Scientist: The target is a DUF4296 domain-containing protein from Paenibacillus.

Target sequence: MTTKLISSFLLILLQMGCNMTNGSNFVYEATYVVEVLEASIEHKGFPKSERVRIDNFFDMDLYREEENRIQAKLMSVYMAFLGKTNFKNIDSDENNKLFKQLNMELNKIYVELESM

Starting minibinder: SNEPFIERVKDFIEELKNFDGDEEEVIEIVKLAQMNIWKLSRKIKKAKDEEEKKALIEALEKLVEAYEKALEKYKDSENIKQVADDFKEVMKAD

Co-folded model of the target and the binder:
């Protein structure tokens, strides 16, 4: 049995309820988080509609060290954006420096995800 | 069930206590500790079973103690201090 774009094997894994390691699922979900964070920096605000999905990503219990490291790096970018951005002076030099640093870190994470 | 996660946190606490590395490696393990603190906090909020909630709280207390001891060991690093301060600010808002 297949869904439109998902093979029978992937469908079985999804239906088993995530008790198994899902390397491709992790890469897909982590890439989505990278994109949400890049959009947050570009638009200078976190999109509230994405909050549940981002929380669900950080709630994932991961067993592989490389996945845990990437999840933690994304958490760190997320927390830095929310905690260090001066939303009262969004175009400040401090924010511009922060956004450049966060974009550089997100690019590094994106490259790590591509090699997985 | 949170039992497998709690066991991994216990193993991580021992790794954190015994960790010795360069600044970059310490920043990585500090970020892992922060992620586990975040996850424990969310699991505690969601827990309905009192025995499970108690186990999560105990794990959180032990992890925070190890985390703070690790930060004290590397207190001379401004980069590590900044990573810790950023986390503290976000957790206060939560």
């Amino acid at each position: 049995m297949t869904t439109k774009l998902i093979s029978s094997f992937l469908l079985i894994l999804l239906q088993m309820g995530c008790n198994m390691t899902n390397g491709s699922n992790f890469v897909y979900e982590a890439t989505y988080v990278v994109e949400v964070l890049e959009a947050s920096i570009e638009h200078k605000g976190f999109p509230k509609s994405e909050r549940v999905r981002i929380d669900n990503f950080f709630d994932m219990d991961l067993y592989r060290e490389e996945e845990n490291r990437i999840q933690a790096k994304l958490m760190s970018v997320y927390m830095a954006f929310l905690g260090k951005t001066n939303f009262k002076n969004i175009d400040s030099d401090e924010n511009n420096k922060l956004f450049k640093q966060l974009n550089m870190e997100l690019n590094k994470i994106y490259v790590e995800l591509e090699s997985m | 069930s949170n039992e497998p996660f709690i066991e991994r946190v216990k193993d991580f606490i021992e790794e954190l206590k015994n960790f010795d590395g360069d600044e970059e490696e310490v920043i990585e393990i500090v970020k892992l500790a922060q992620m586990n603190i975040w996850k424990l906090s969310r699991k505690i909020k969601k827990a309905k079973d009192e025995e499970e909630k108690k186990a999560l709280i105990e794990a959180l207390e032990k992890l925070v103690e190890a985390y703070e001891k690790a930060l004290e060991k590397y207190k001379d690093s401004e980069n590590i201090k900044q990573v810790a301060d950023d986390f503290k600010e976000v957790m206060k808002a939560d």

All structures, and every verdict on whether a swap strengthens, weakens or maintains binding, are computed rather than measured.

What happens with K31A and L32V in the binder's helix 2? K31 rests on target S76, and L32 on target N68 and A72.

Colleague: The pair is predicted to be harmful. A31 only grazes target A72 and S76, and V32 only A72. Shorter side chains probably lose packing, though neither swap can be blamed alone.

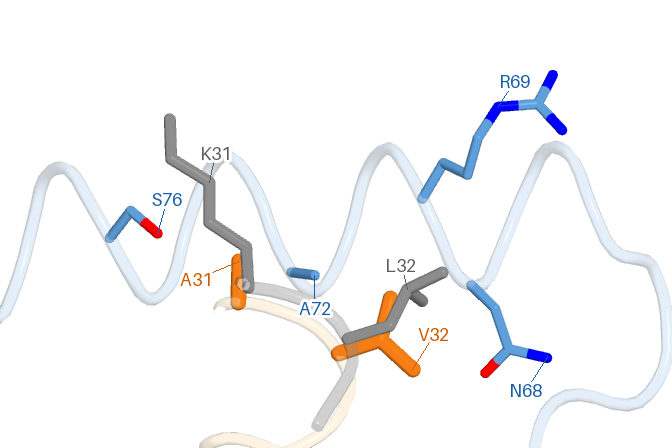
Binder K31A and L32V beside target N68, R69, A72 and S76, with old side chains gray, new ones orange and target residues blue. These views use one predicted model apiece and draw its polar contacts as dashes; some don't hold up in repeat predictions, and the text doesn't count them.

Scientist: And D86N in helix 4? D86 makes a salt bridge with target K84.

Colleague: It is computed to be highly favorable, and this design becomes the parent. N86 packs against target A80, while binder Q82 and V90 gain contacts with target K84 and L82, respectively. A neutral amide may sit more easily than a charge against the nonpolar alanine.

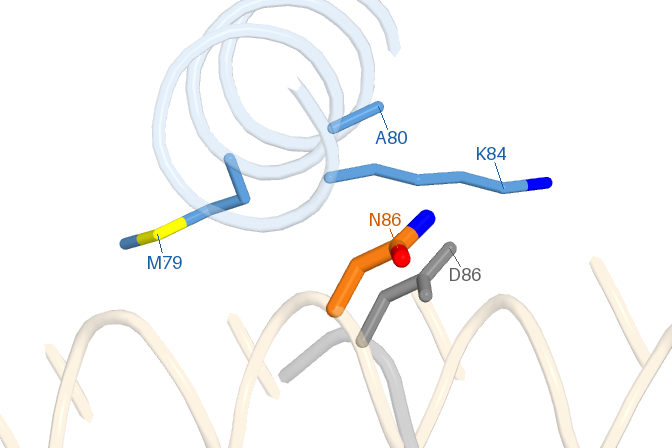
Binder D86N with target M79, A80 and K84.

Scientist: What about L32P with K39H? L32 touches target N68 and A72; K39 hydrogen-bonds to the target's Q71 and M60 backbone.

Colleague: Together they are predicted to be very harmful. The binder cannot be placed reliably, so contacts offer no explanation. Proline may distort helix 2, and histidine may lack lysine's reach.

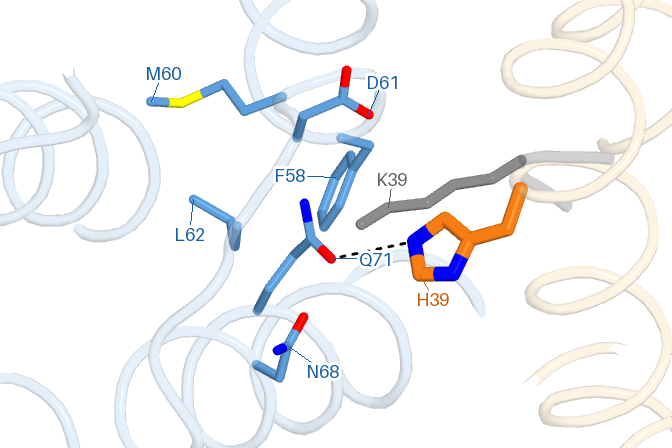
Binder K39H near target M60 and Q71.

Scientist: How do K43N and D94E fare? K43 pairs with target D61, and the terminal D94 just brushes target R51.

Colleague: This design is computed to be unfavorable. N43 has no lasting contact. New salt bridges join binder E94 to target R51 and binder R8 to target D61, but apparently do not compensate.

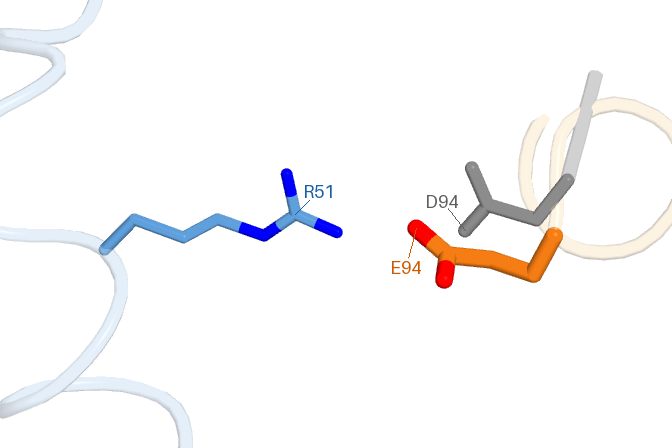
Binder D94E with target R51.

Scientist: Suppose D94E comes with R42H, replacing a helix 2 arginine that bridges to target D55 and D59?

Colleague: That combination is predicted to be helpful, and both swaps enter the parent. H42 packs against and hydrogen-bonds to target D59. E94 forms a salt bridge with target R51, plausibly through its extra length. Neither swap can take sole credit.

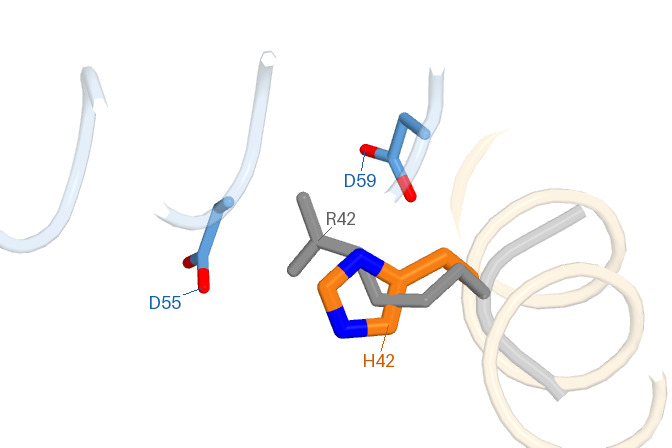
Binder R42H with target D55 and D59.

Scientist: Then H42T, replacing that histidine against target D59?

Colleague: The swap is computed to be unfavorable. T42 still touches the aspartate but loses the hydrogen bond. Threonine's short, branched side chain may suit this helical site less well than a ring.

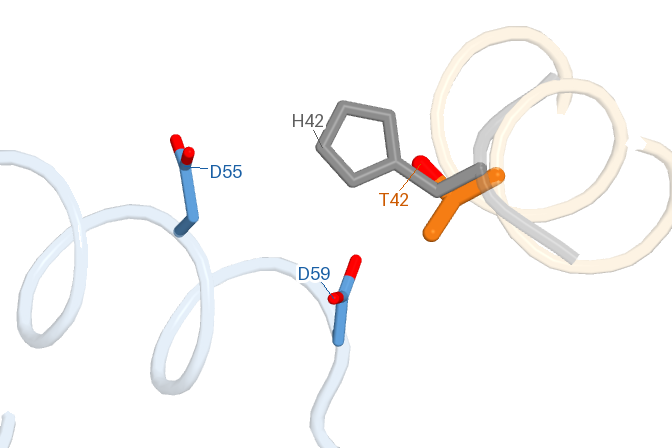
Binder H42T with target D55 and D59.

Scientist: What does L32F do, where leucine lies against target N68 and A72?

Colleague: It is predicted to be severely harmful. No dependable bound arrangement emerges, so I can only infer that the ring is too bulky for this spot.

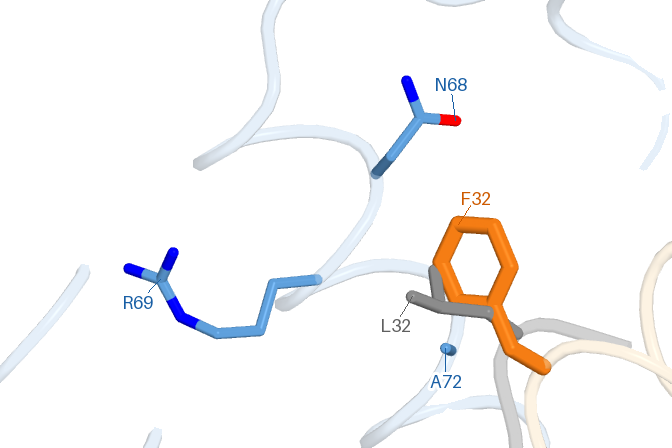
Binder L32F with target N68, R69 and A72.

Scientist: And V90G in helix 4? The valine contacts target M79 and L82.

Colleague: Glycine is computed to be favorable and joins the parent. It only skims target M79, L82 and G83, but binder M91 now meets target M79. Target K84 trades its contacts with binder Q82 for a salt bridge with binder D85 and packing with E89. Removing the side chain may let the helix settle more comfortably.

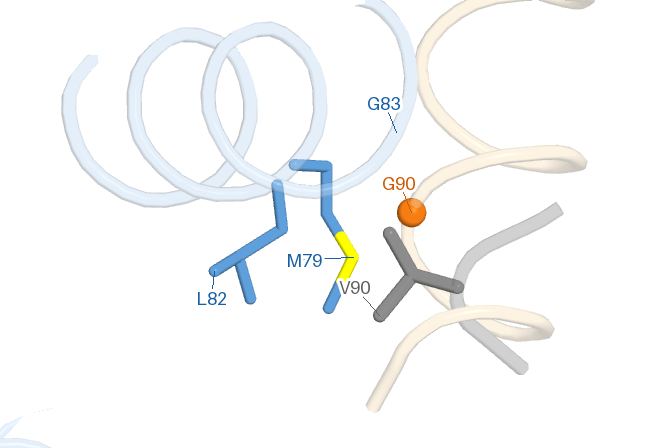
Binder V90G with target M79, L82 and G83.

Scientist: What of W38H? This helix 2 tryptophan spans target D55, F58, D59 and M75.

Colleague: It is predicted to be harmless, without improving on the parent, which stays. H38 keeps only target M75, and binder E94 loses its packing against target R51. Binder H42 renews contact with target D59, perhaps offsetting the losses.

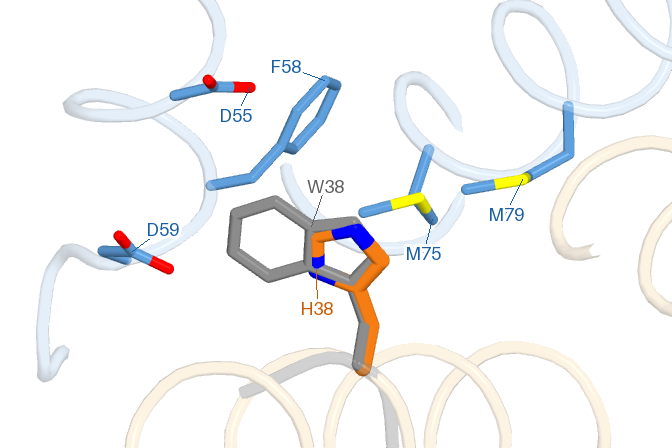
Binder W38H with target D55, F58, D59 and M75.

Scientist: How about R8P with F87W? R8 in helix 1 leans on target Y63, and F87 in helix 4 on target M79.

Colleague: The pair is computed to be neutral. P8 loses steady contact, W87 keeps target M79, and binder F5 picks up target D61. Either aromatic ring seems able to cover the methionine.

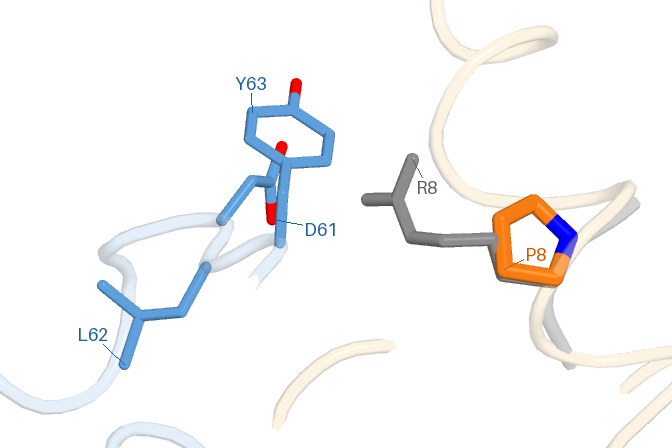
Binder R8P with target D61, L62 and Y63.

Scientist: And L32T with N86L? L32 sits against target N68 and A72, and N86 against target A80.

Colleague: This design is predicted to be strongly harmful. L86 contacts target A80 and K84, but T32 hardly reaches target A72, and binder E28 loses its salt bridge to target R69. The other swaps at 32 make threonine the likelier culprit, though it is not isolated here.

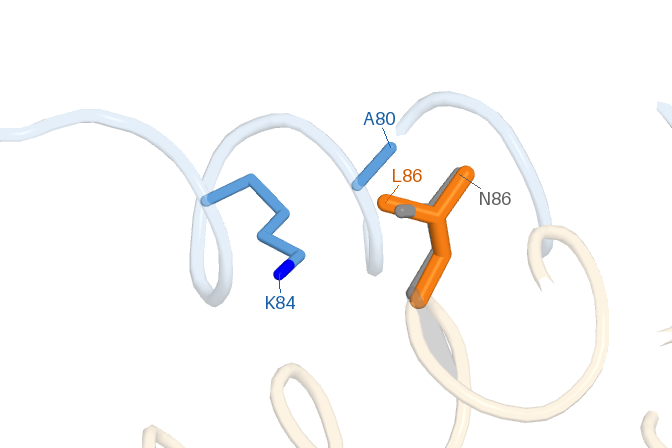
Binder N86L with target A80 and K84.

Scientist: What follows from R8I and Q82Y? R8 touches target Y63, while Q82 in helix 4 only grazes target K84.

Colleague: Binding is predicted to be essentially unchanged. I8 has no stable partner, Y82 hydrogen-bonds to target Q101, and binder E94 stops packing against target R51. These contacts may be minor, or may cancel out.

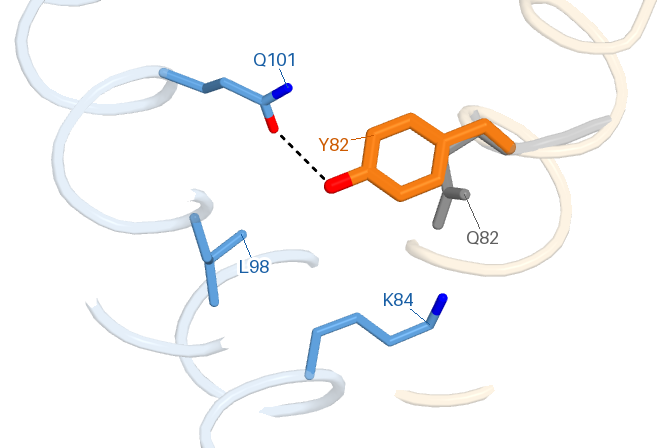
Binder Q82Y with target K84, L98 and Q101.

Scientist: What about R8K with E28L? R8 rests on target Y63, and E28 in helix 2 forms a salt bridge with target R69.

Colleague: Together they are predicted to be harmless. L28 still packs against target R69, without the charge pairing. K8 keeps target Y63 and hydrogen-bonds to the target's N68 and L62 backbone, while binder F5 meets target D61. That salt bridge appears dispensable here.

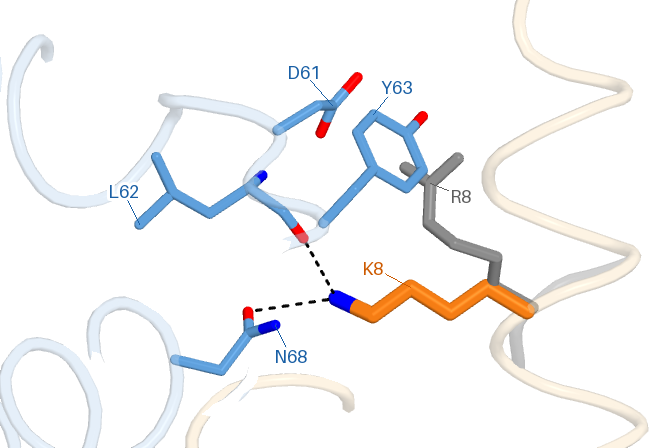
Binder R8K with target D61, L62, Y63 and N68.

Scientist: And R8K alone, at that same contact with target Y63?

Colleague: It too is computed to be neutral. The same hydrogen bonds and binder F5 contact appear without benefit, suggesting that lysine is not masking a cost of E28L in the paired design.

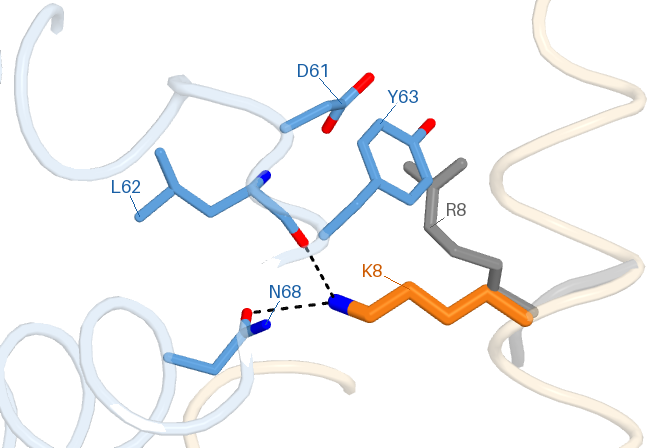
Binder R8K beside target L62, Y63 and N68.

Scientist: How does K46Y fare? This helix 2 lysine pairs with target D59.

Colleague: The swap is predicted to be harmless. Y46 finds no steady partner, but binder H42 and K43 both engage target D59, probably standing in for the lysine.

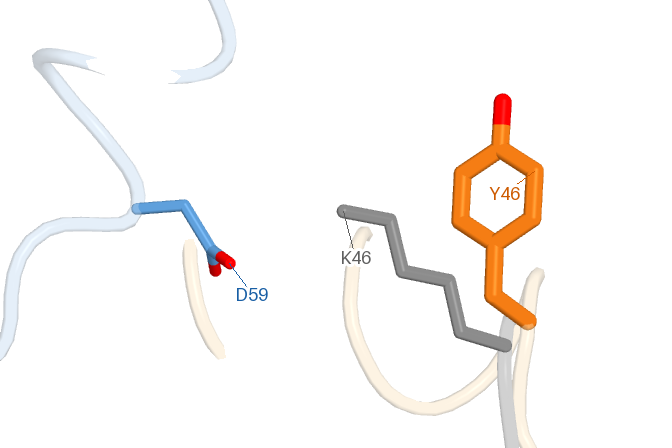
Binder K46Y with target D59.

Scientist: And H42Y? In the present parent, H42 scarcely touches target D59.

Colleague: Tyrosine is computed to be neutral, so the parent stands. Y42 packs against target D55 and D59. Binder K43 takes over from K46 in bridging to target D59, and binder R8 pairs with target D61. Either ring seems acceptable at 42.

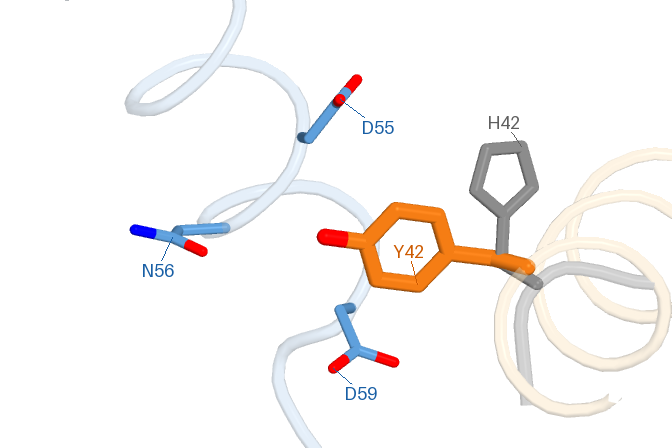
Binder H42Y with target D55, N56 and D59.

Scientist: Which design is best overall?

Colleague: The one carrying R42H, D86N, V90G and D94E, computed to be far more favorable than the start: SNEPFIERVKDFIEELKNFDGDEEEVIEIVKLAQMNIWKLSHKIKKAKDEEEKKALIEALEKLVEAYEKALEKYKDSENIKQVADNFKEGMKAE

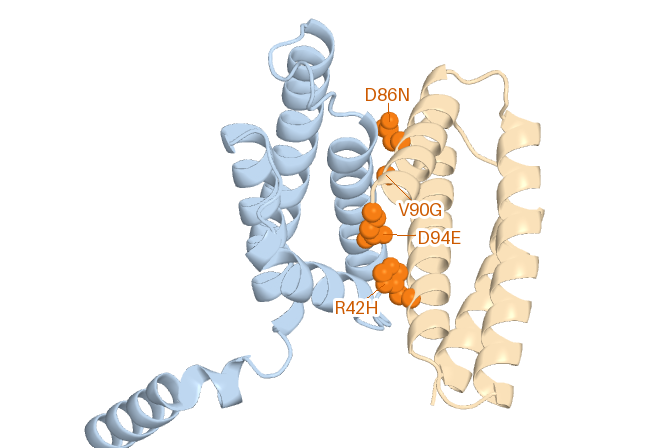
The final complex, with the target pale blue, the binder pale orange and side chains that differ from the start as orange spheres.

Scientist: So what does this target want from a binder?

Colleague: The predictions favor an interface carried by helices 2 and 4. On helix 2, they favor leucine at 32 against target N68 and A72: phenylalanine fares much worse, and designs containing valine, threonine or proline there also lose. Binder 42 prefers histidine or tyrosine to threonine beside target D59. Binder K39 and K43 seem worth keeping for the target's M60 backbone and acidic D61, and glutamate at 94 reaches target R51, though evidence for these comes only from paired swaps.

On helix 4, they favor neutral asparagine over aspartate at 86, glycine over valine at 90, and either phenylalanine or tryptophan at 87 against target M79. Binder positions 8, 28, 38, 46 and 82 tolerate the swaps tried, and extra hydrogen bonds alone do not ensure better predicted binding.